Side-chain substitutions in a nanobody against a LytTR family regulator

The target was a LytTR family transcriptional regulator, or possibly one domain of it: MDWDGNFSLMVDSEGQAGFRTIHADDILFFCVQQNQIIAHTLEEELFTGWYSLDRLWQALKLSDPRFYRTDRVYIVNLSKIKKLDREWGKIYFTEDPGPTSKHCYVARLKLSEVQSRITSLAAEGLS

The starting design was a 113-residue nanobody: EVQLVESGGGVVQPGGSLRLSCVASRITISTKNMAWYRQTPGNQRDWLATIASSGRLNYADSVKGRFTVSRDNAKNTVYLQMNSLRPEDTALYYCRDLIGNYWGQGTLVTVSS

The predicted pose of the binder on its target:
Amino acid sequence: MDWDGNFSLMVDSEGQAGFRTIHADDILFFCVQQNQIIAHTLEEELFTGWYSLDRLWQALKLSDPRFYRTDRVYIVNLSKIKKLDREWGKIYFTEDPGPTSKHCYVARLKLSEVQSRITSLAAEGLS
Amino acid sequence: EVQLVESGGGVVQPGGSLRLSCVASRITISTKNMAWYRQTPGNQRDWLATIASSGRLNYADSVKGRFTVSRDNAKNTVYLQMNSLRPEDTALYYCRDLIGNYWGQGTLVTVSS
């Protein structure tokens, strides 16, 4: 199955500005916000048009091995992680994060699996 | 809590210009998709213009060429420059954080001779 890694995303929930094409390489994570699934890049937040993180995860886990569901409300591109605070299960996407830096979370039970996957991606040159 | 505060509304003659401001607190507008809407009594809010976090701009046909949306990240403010105003532009004008779904209180624009 040939998926090209592109998402058709929107800047508003009503589609008034049309679609933006965002490649998976630029996505840091997906999250649930106000019953909608939001995609985050380093600089943007975009509506996906999905309403079920479970369904998005089922499709995405078969399409791109860099993505992993780190807890109930996040799917994270593990190749984009720059810092993992293991004490709080907090993921950052920059080397020196500040108070406004984008972040998301890993469930405690998944910390070891996430670390193992990050290591594997780095060894393959996919980080 | 997130607050959006519009200002700059007032009374202006047809053909005149106004600049509306939307000052944000507790969000950083440079990372947000922001939009302007307007509302007349008894009607729903009509979308006018969007400025995405990327800088991409989109306008409703009714205001294209007359209205310009911009932002000043240092002042955490979104602007709507309204030129060539017409009586039908009389409305309460709102700004909105599109992802967070936060609205301001609105600023009234009246276009009359």
């Amino acid at each position: 199955m040939d998926w090209d890694g592109n998402f058709s995303l929107m800047v508003d929930s009503e589609g008034q500005a049309g679609f933006r094409t965002i490649h998976a390489d630029d996505i840091l994570f997906f999250c649930v916000q106000q019953n909608q699934i939001i995609a985050h890049t380093l600089e943007e937040e975009l509506f996906t048009g999905w309403y079920s993180l479970d369904r998005l995860w089922q499709a995405l886990k078969l399409s791109d091995p860099r993505f992993y569901r780190t807890d109930r409300v996040y799917i994270v591109n593990l190749s984009k992680i720059k810092k993992l605070d293991r004490e709080w299960g907090k993921i950052y996407f920059t080397e020196d994060p500040g108070p406004t830096s984008k972040h998301c979370y890993v469930a405690r039970l998944k910390l070891s699996e996430v670390q193992s996957r990050i290591t594997s991606l780095a060894a393959e040159g996919l980080s | 809590e997130v607050q959006l505060v519009e200002s700059g509304g007032g009374v202006v003659q047809p053909g005149g210009s106004l600049r509306l401001s939307c000052v944000a607190s507790r969000i950083t507008i440079s990372t947000k998709n922001m939009a302007w809407y307007r509302q007349t009594p008894g009607n729903q809010r009509d979308w006018l213009a969007t400025i995405a976090s990327s800088g991409r701009l989109n306008y409703a046909d009714s205001v294209k060429g007359r209205f310009t949306v911009s932002r000043d990240n240092a002042k955490n403010t979104v602007y709507l420059q309204m030129n060539s105003l017409r009586p039908e532009d009389t409305a309460l004008y709102y700004c909105r954080d599109l992802i967070g779904n936060y609205w301001g209180q609105g600023t009234l624009v009246t276009v009359s001779s």

All structures and outcomes here were computed by comparing predicted complexes, not measured. Residues are numbered sequentially along each chain, without an antibody numbering scheme.

The nanobody initially sat against the target's loop from V11 to A17 and the stretch from E43 to F47. In CDR1, K32 formed a salt bridge with target E45, while N33 hydrogen-bonded to the target backbone. In CDR2, A52 lay on target V11 and N58 on A17, and S53 and R56 made further bonds to the backbone. CDR3 set L98 against target D12 and I99 against I38, E45, L46 and F47, while framework W47 rested on target Q16. Each step altered the best design so far, called the parent sequence.

Step 1. R96→D and N101→Q were made together in CDR3. R96 had formed a salt bridge with target E14, and N101 had only grazed target Q34. The variant showed far poorer predicted binding and was dropped. It could not be placed reliably on the target. Aspartate would put a negative charge near E14, a plausible cause, although the pair did not separate the two effects.

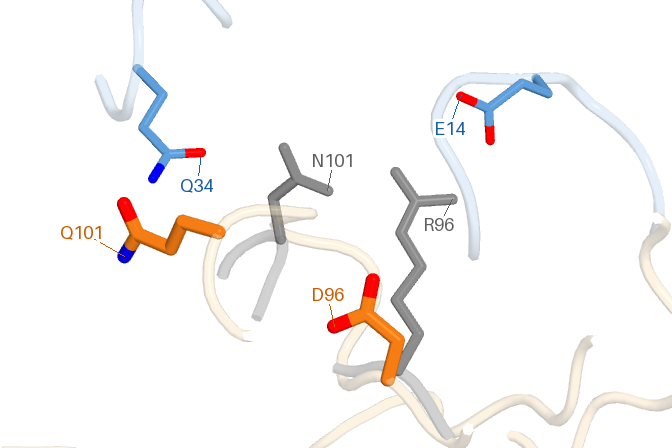
R96→D and N101→Q near target E14 and Q34, with the variant laid onto the parent's pose, old side chains gray, new ones orange and target residues blue. These views use one predicted model apiece and draw its polar contacts as dashes; the text follows the consensus of the predictions, so the two can differ.

Step 2. N33→T shortened a CDR1 residue that had lain against target V11 and hydrogen-bonded to the backbone of V11 and E45. The variant was predicted to outperform the parent and became the new parent sequence. T33 hydrogen-bonded to E45, and the pose shifted. Binder T31 now met target T100, Y37 bonded to E14, and R45 made a backbone hydrogen bond with Q16. Binder K32 lost its salt bridge, R56 its bond to target F19, and N58 its contact with A17. The benefit may have come from this resettling as a whole.

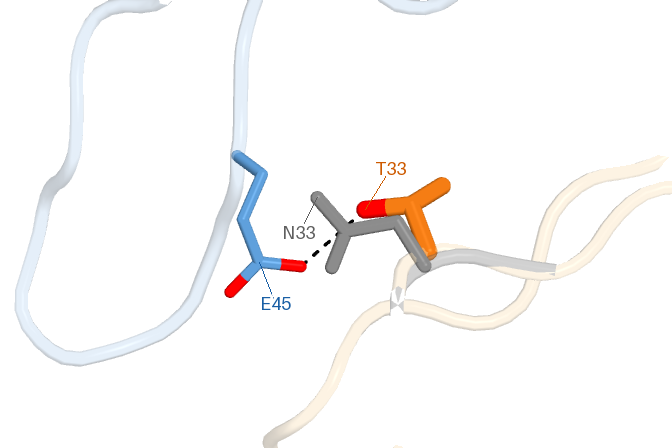
N33→T beside target E45, with the old binder laid onto the new pose.

Step 3. N58→I in CDR2 was paired with G100→K in CDR3. N58 had rested on target V11 and hydrogen-bonded to R20 and E44, while G100 had brushed Q34. In predicted binding, the advantage went to the parent by a wide margin. No dependable pose emerged. Isoleucine cannot make side-chain hydrogen bonds, and lysine adds bulk where glycine had none, so either could have been responsible.

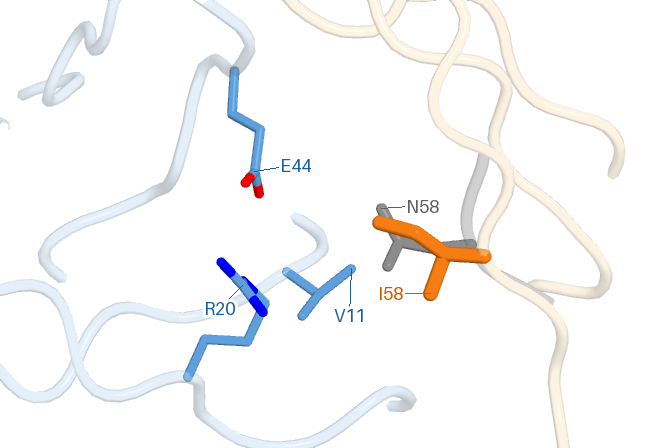
N58→I with target V11, R20 and E44.

Step 4. N58→H was tried alone, at the same position between target V11, R20 and E44. Judged against the parent, it made little difference to predicted binding and was not kept. Histidine retained the bond to E44 and lay against V11 and R20, while binder T50 gained contact with V11 and I99 with F47. A polar ring could apparently do much the same job as the amide.

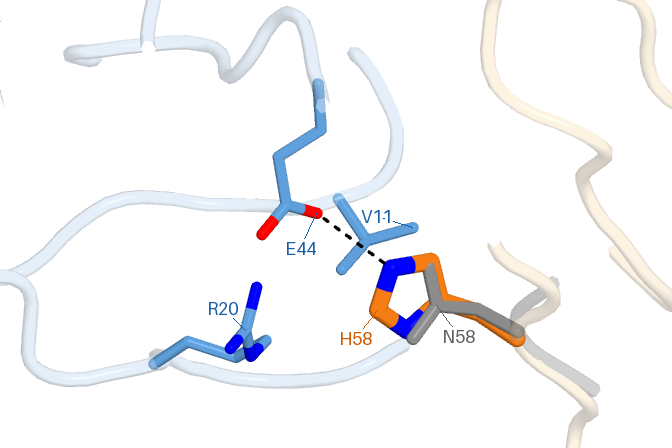
N58→H among target V11, R20 and E44.

Step 5. S53→E and S54→N altered neighbouring CDR2 serines. S53 had hydrogen-bonded to target E45, including through backbone, and S54 had sat against E43 and bonded to its backbone. According to the modelling, the pair sharply decreased binding, so the serines stayed. The variant's position was uncertain. Both replacements were larger, and glutamate brought a negative charge toward three consecutive target glutamates, so crowding or repulsion was plausible.

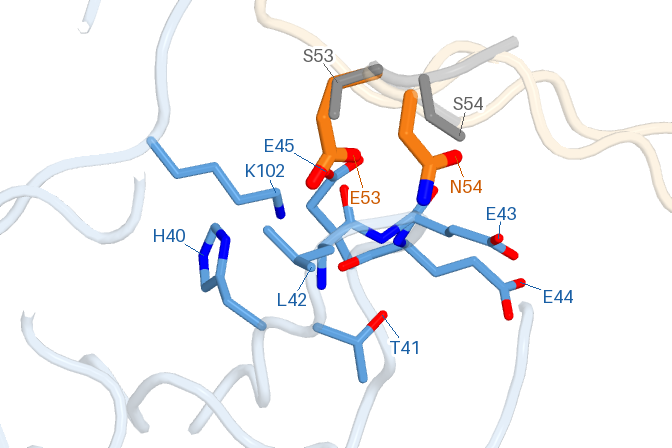
S53→E and S54→N near target H40 to E45 and K102, with the variant laid onto the parent's pose.

Step 6. I99→N put an amide in place of the CDR3 side chain that had nestled against target Q33, I38 and E45. This variant showed much weaker predicted binding and was discarded. It found no convincing pose. As the only substitution, it suggested that this spot needed a nonpolar group: asparagine is costly to remove from water and a poor partner for target I38.

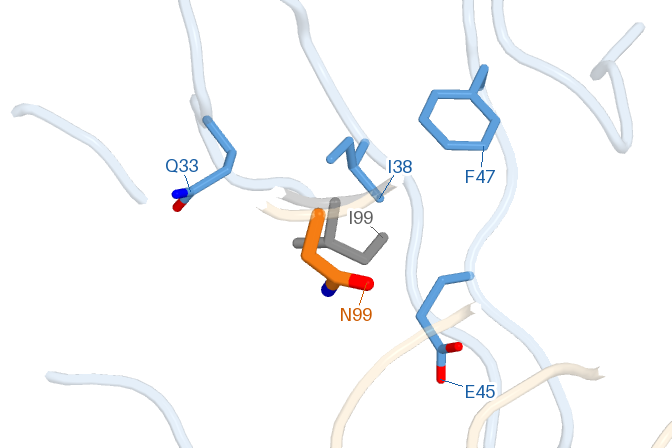
I99→N near target Q33, I38, E45 and F47, with the variant laid onto the parent's pose.

Step 7. R56→L removed a CDR2 arginine that had formed salt bridges with target E43 and E44 and leaned on E44, while lying near the like charge of R20. The parent was expected to remain by far the better binder and was retained. The variant had no trustworthy placement. Leucine gave up both the salt bridges and arginine's long reach and flat end, and this step could not tell which loss mattered.

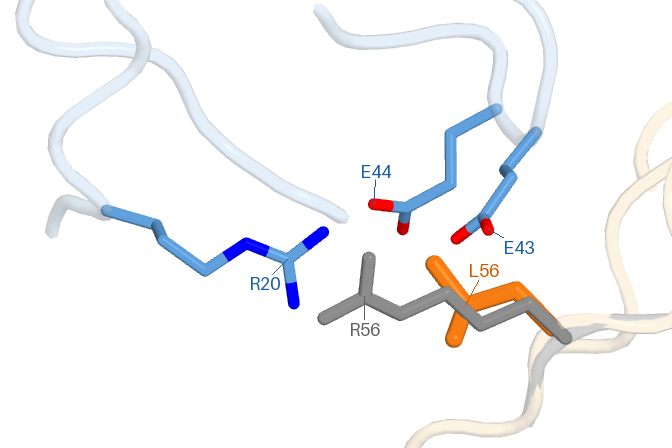
R56→L near target R20, E43 and E44, with the variant laid onto the parent's pose.

Step 8. S30→L enlarged a CDR1 residue that had scarcely reached target T100. Against the parent, predicted binding was roughly a tie, and serine stayed. L30 settled onto T100, but neighbouring binder T31 lost its own contact there. One contact seemed simply to have been traded for another.

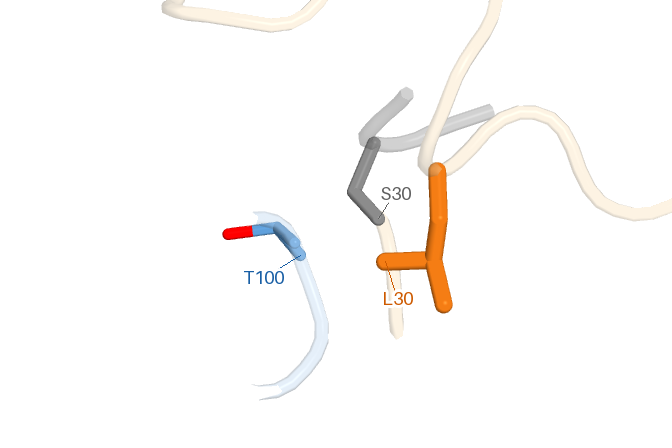
S30→L beside target T100.

Step 9. L98→Y replaced the CDR3 leucine that had rested on target F47. Compared with the parent, it greatly diminished predicted binding and was set aside. No reliable pose was obtained. An aromatic ring might seem a natural partner for phenylalanine, but tyrosine is longer, more rigid and polar at its tip, and it probably did not fit the space.

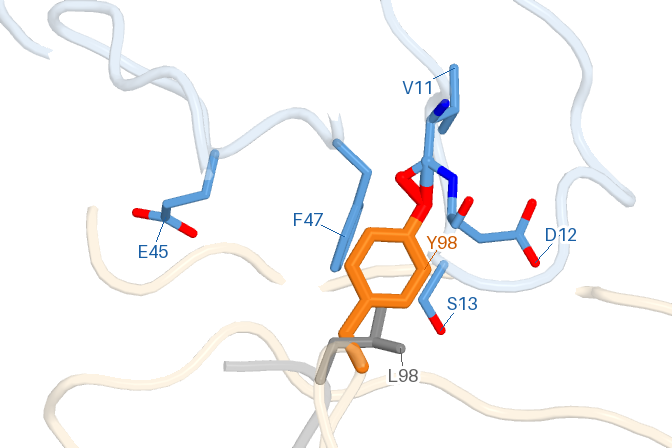
L98→Y with target V11, D12, S13, E45 and F47.

Step 10. R56→F was combined with N58→H. The arginine had paired with target E43 and E44, and the asparagine had contacted V11, R20 and E44. In the model, binding was left about the same, so the parent stood. F56 lay against E43 and E44, and H58 behaved as in step 4. Binder I99 gained contact with target F47, while A52 lost contact with E44. The salt bridges were thus dispensable here. A flat ring may have covered the glutamates in a way that leucine could not.

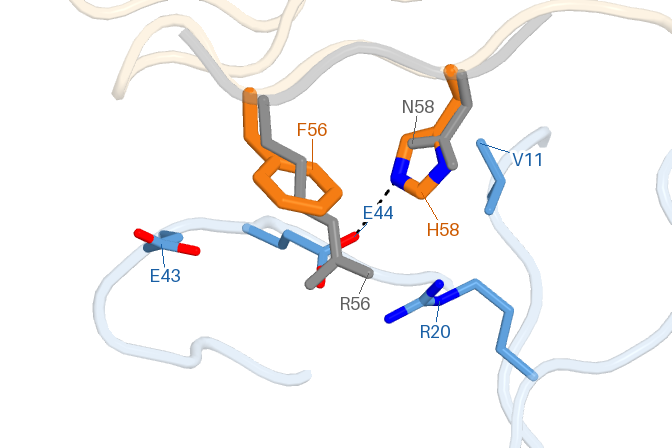
R56→F and N58→H with target V11, R20, E43 and E44.

Step 11. R56→L and L98→P changed the residues facing target E43 and E44 and target F47, respectively. The variant showed far lower predicted binding and was not carried forward. Its pose was unresolved. R56→L had produced a similar loss alone, so the result said little about proline, even though proline could have distorted CDR3.

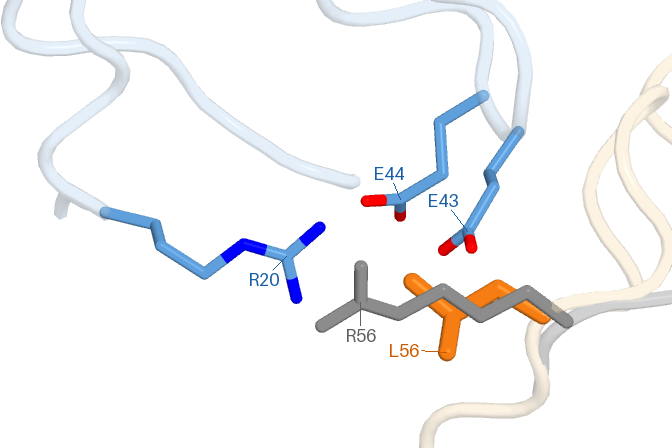
R56→L near target R20, E43 and E44, with the variant laid onto the parent's pose.

Step 12. T33→P was made with N101→Q. T33 had hydrogen-bonded to target E45, and N101 had lightly touched Q34. The variant was predicted to do no more than roughly match the parent, which was kept. P33 pressed against E45 without the hydrogen bond, Q101 reached target Q36, and binder I99 gained a backbone hydrogen bond with Q36. These gains may have offset the lost bond. Glutamine's acceptability here also pointed toward R96→D as the trouble in step 1.

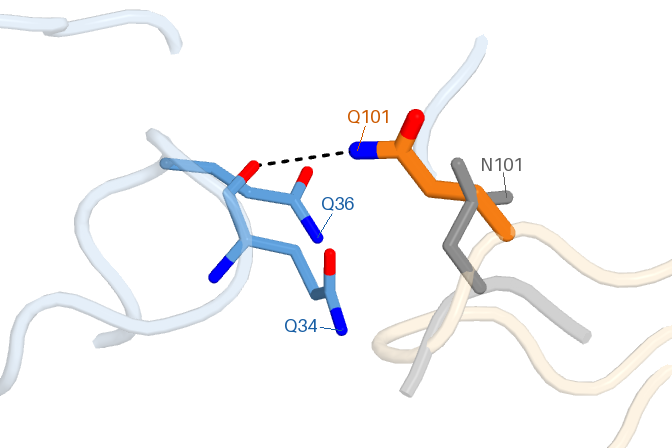
N101→Q near target Q34 and Q36.

Step 13. T33→K and L98→I replaced the threonine bonded to target E45 and the leucine resting on F47. On predicted binding, the advantage went to the variant, which became the parent sequence. K33 lay along V11 and E45 and hydrogen-bonded to the backbone of both, while I98 touched D12 as well as F47. Binder Y37 gained packing with target E14 and I99 with F47, although A52 lost E44. Lysine's reach to backbone oxygens and isoleucine's different branching could both have helped, but neither was tested alone.

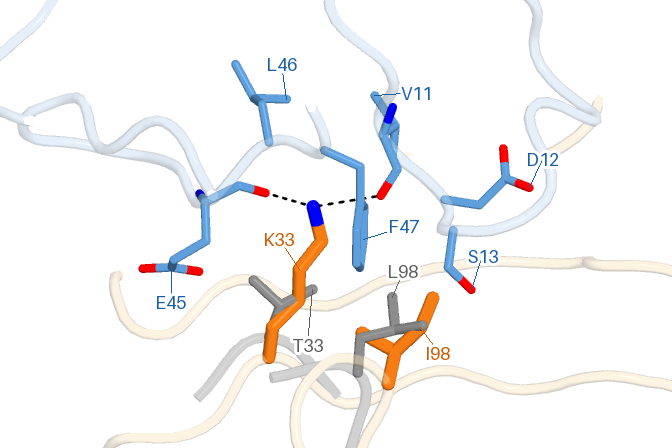
T33→K and L98→I with target V11, D12, S13, E45, L46 and F47.

Step 14. K33→I was paired with G100→Y. K33 had bridged the target backbone at V11 and E45, while G100 had made only glancing contact with Q34. Relative to the parent, the pair severely reduced predicted binding and was rejected. The variant did not settle into a credible pose. Isoleucine could not supply lysine's hydrogen bonds, and tyrosine might have crowded CDR3. As in step 3, the effect of losing glycine could not be separated from that of its partner.

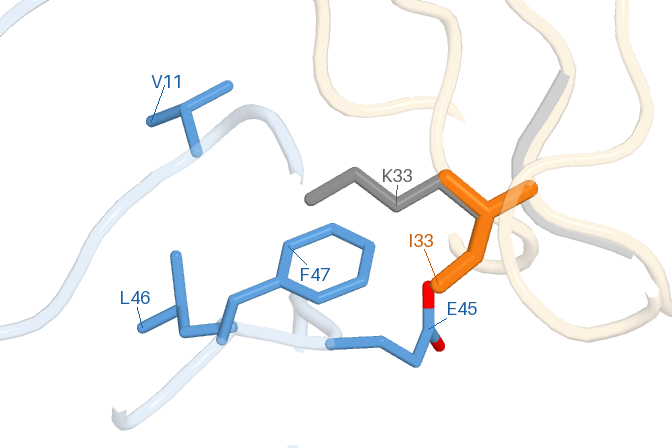
K33→I near target V11, E45, L46 and F47, with the variant laid onto the parent's pose.

Step 15. R96→Y replaced the arginine that had hydrogen-bonded to target S13 and formed a salt bridge with E14. According to the predicted structures, binding fell steeply, and arginine was retained. Y96 made no consistent contact with the target, and binder Y37 no longer packed against E14. Together with step 1, this suggested that E14 needed a long, positively charged partner.

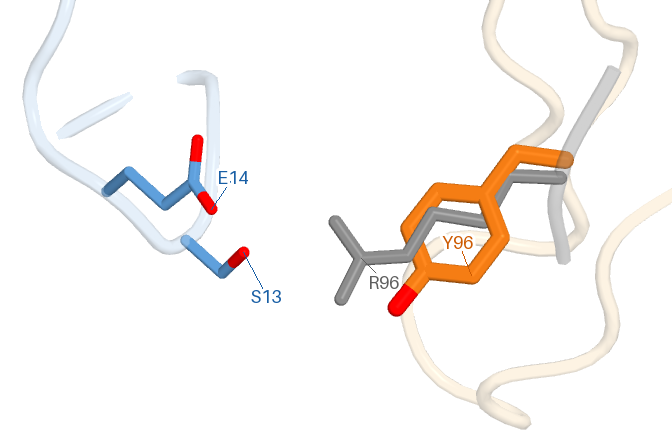
R96→Y with target S13 and E14.

Step 16. K33→I was tried again, now with A52→D. K33 had held the target backbone at V11 and E45, and A52 had sat at the fringe of E43, E44 and E45. The variant showed much poorer predicted binding and was dropped. The nanobody adopted a different pose, with I33 on target Q115 and I118, and D52 on Q115. Removing a positive charge and adding a negative one probably disfavored the acidic site, though the share of each was unknown.

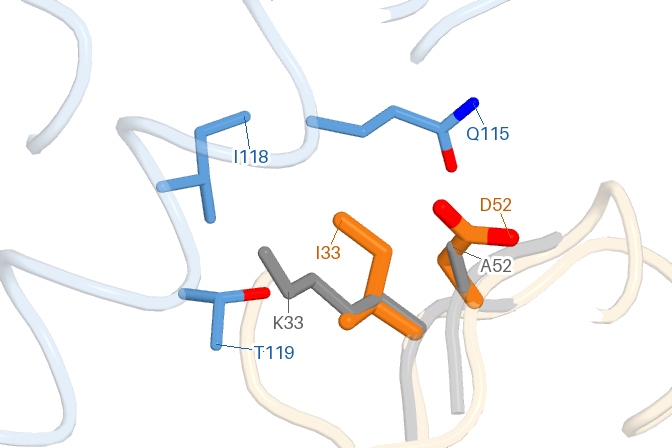
K33→I and A52→D near target Q115, I118 and T119, with the old binder laid onto the new pose.

Step 17. S30→D was combined with R56→F. S30 had no consistent target contact in this parent, while R56 had packed and formed salt bridges with target E43 and E44, close to R20. The variant was predicted to outperform the parent, and both substitutions were kept. F56 lay against the two glutamates, and D30 just skimmed target T100. Relief of the repulsion from R20 may have helped, but R56→F had brought no gain alongside N58→H. The contacts did not clearly explain the improvement, and neither substitution could be credited alone.

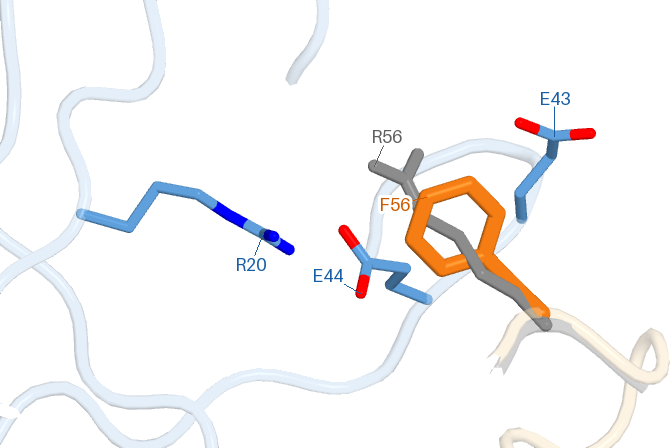
R56→F with target R20, E43 and E44.

That variant was the best design overall, carrying S30→D, N33→K, R56→F and L98→I relative to the start. Its predicted binding was far better than the starting design's, and its interface was modelled with confidence.

Its sequence was: EVQLVESGGGVVQPGGSLRLSCVASRITIDTKKMAWYRQTPGNQRDWLATIASSGFLNYADSVKGRFTVSRDNAKNTVYLQMNSLRPEDTALYYCRDIIGNYWGQGTLVTVSS

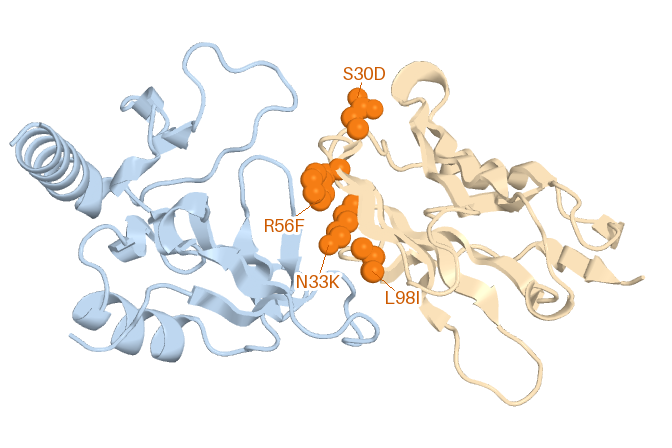
The whole final complex, with the target pale blue, the binder pale orange and side chains that differ from the start as orange spheres.

For this target, the predictions favored a binder that combined compact nonpolar packing with well-placed polar groups. The clearest requirements were in CDR3: arginine at 96 for target S13 and E14, leucine or isoleucine at 98 against F47, and isoleucine at 99 against Q33, I38, E45 and F47. Lysine at 33, reaching the target backbone at V11 and E45, belonged to the best combination, though threonine and proline were workable there. In CDR2, the predictions favored small serines at 53 and 54 beside the target's glutamates, phenylalanine or arginine at 56 over E43 and E44, and asparagine or histidine at 58 to bond with E44. Framework Y37, R45 and W47 added contacts along the target loop from V11 to A17, but were never varied.

The predictions argued against tyrosine at 96 or 98, asparagine at 99 and leucine at 56, each tested alone. On the weaker evidence of paired substitutions, they also disfavored isoleucine at 33 or 58, large replacements for G100, and acidic residues at 52, 53 or 96, where the binder faced the target's own negative charges.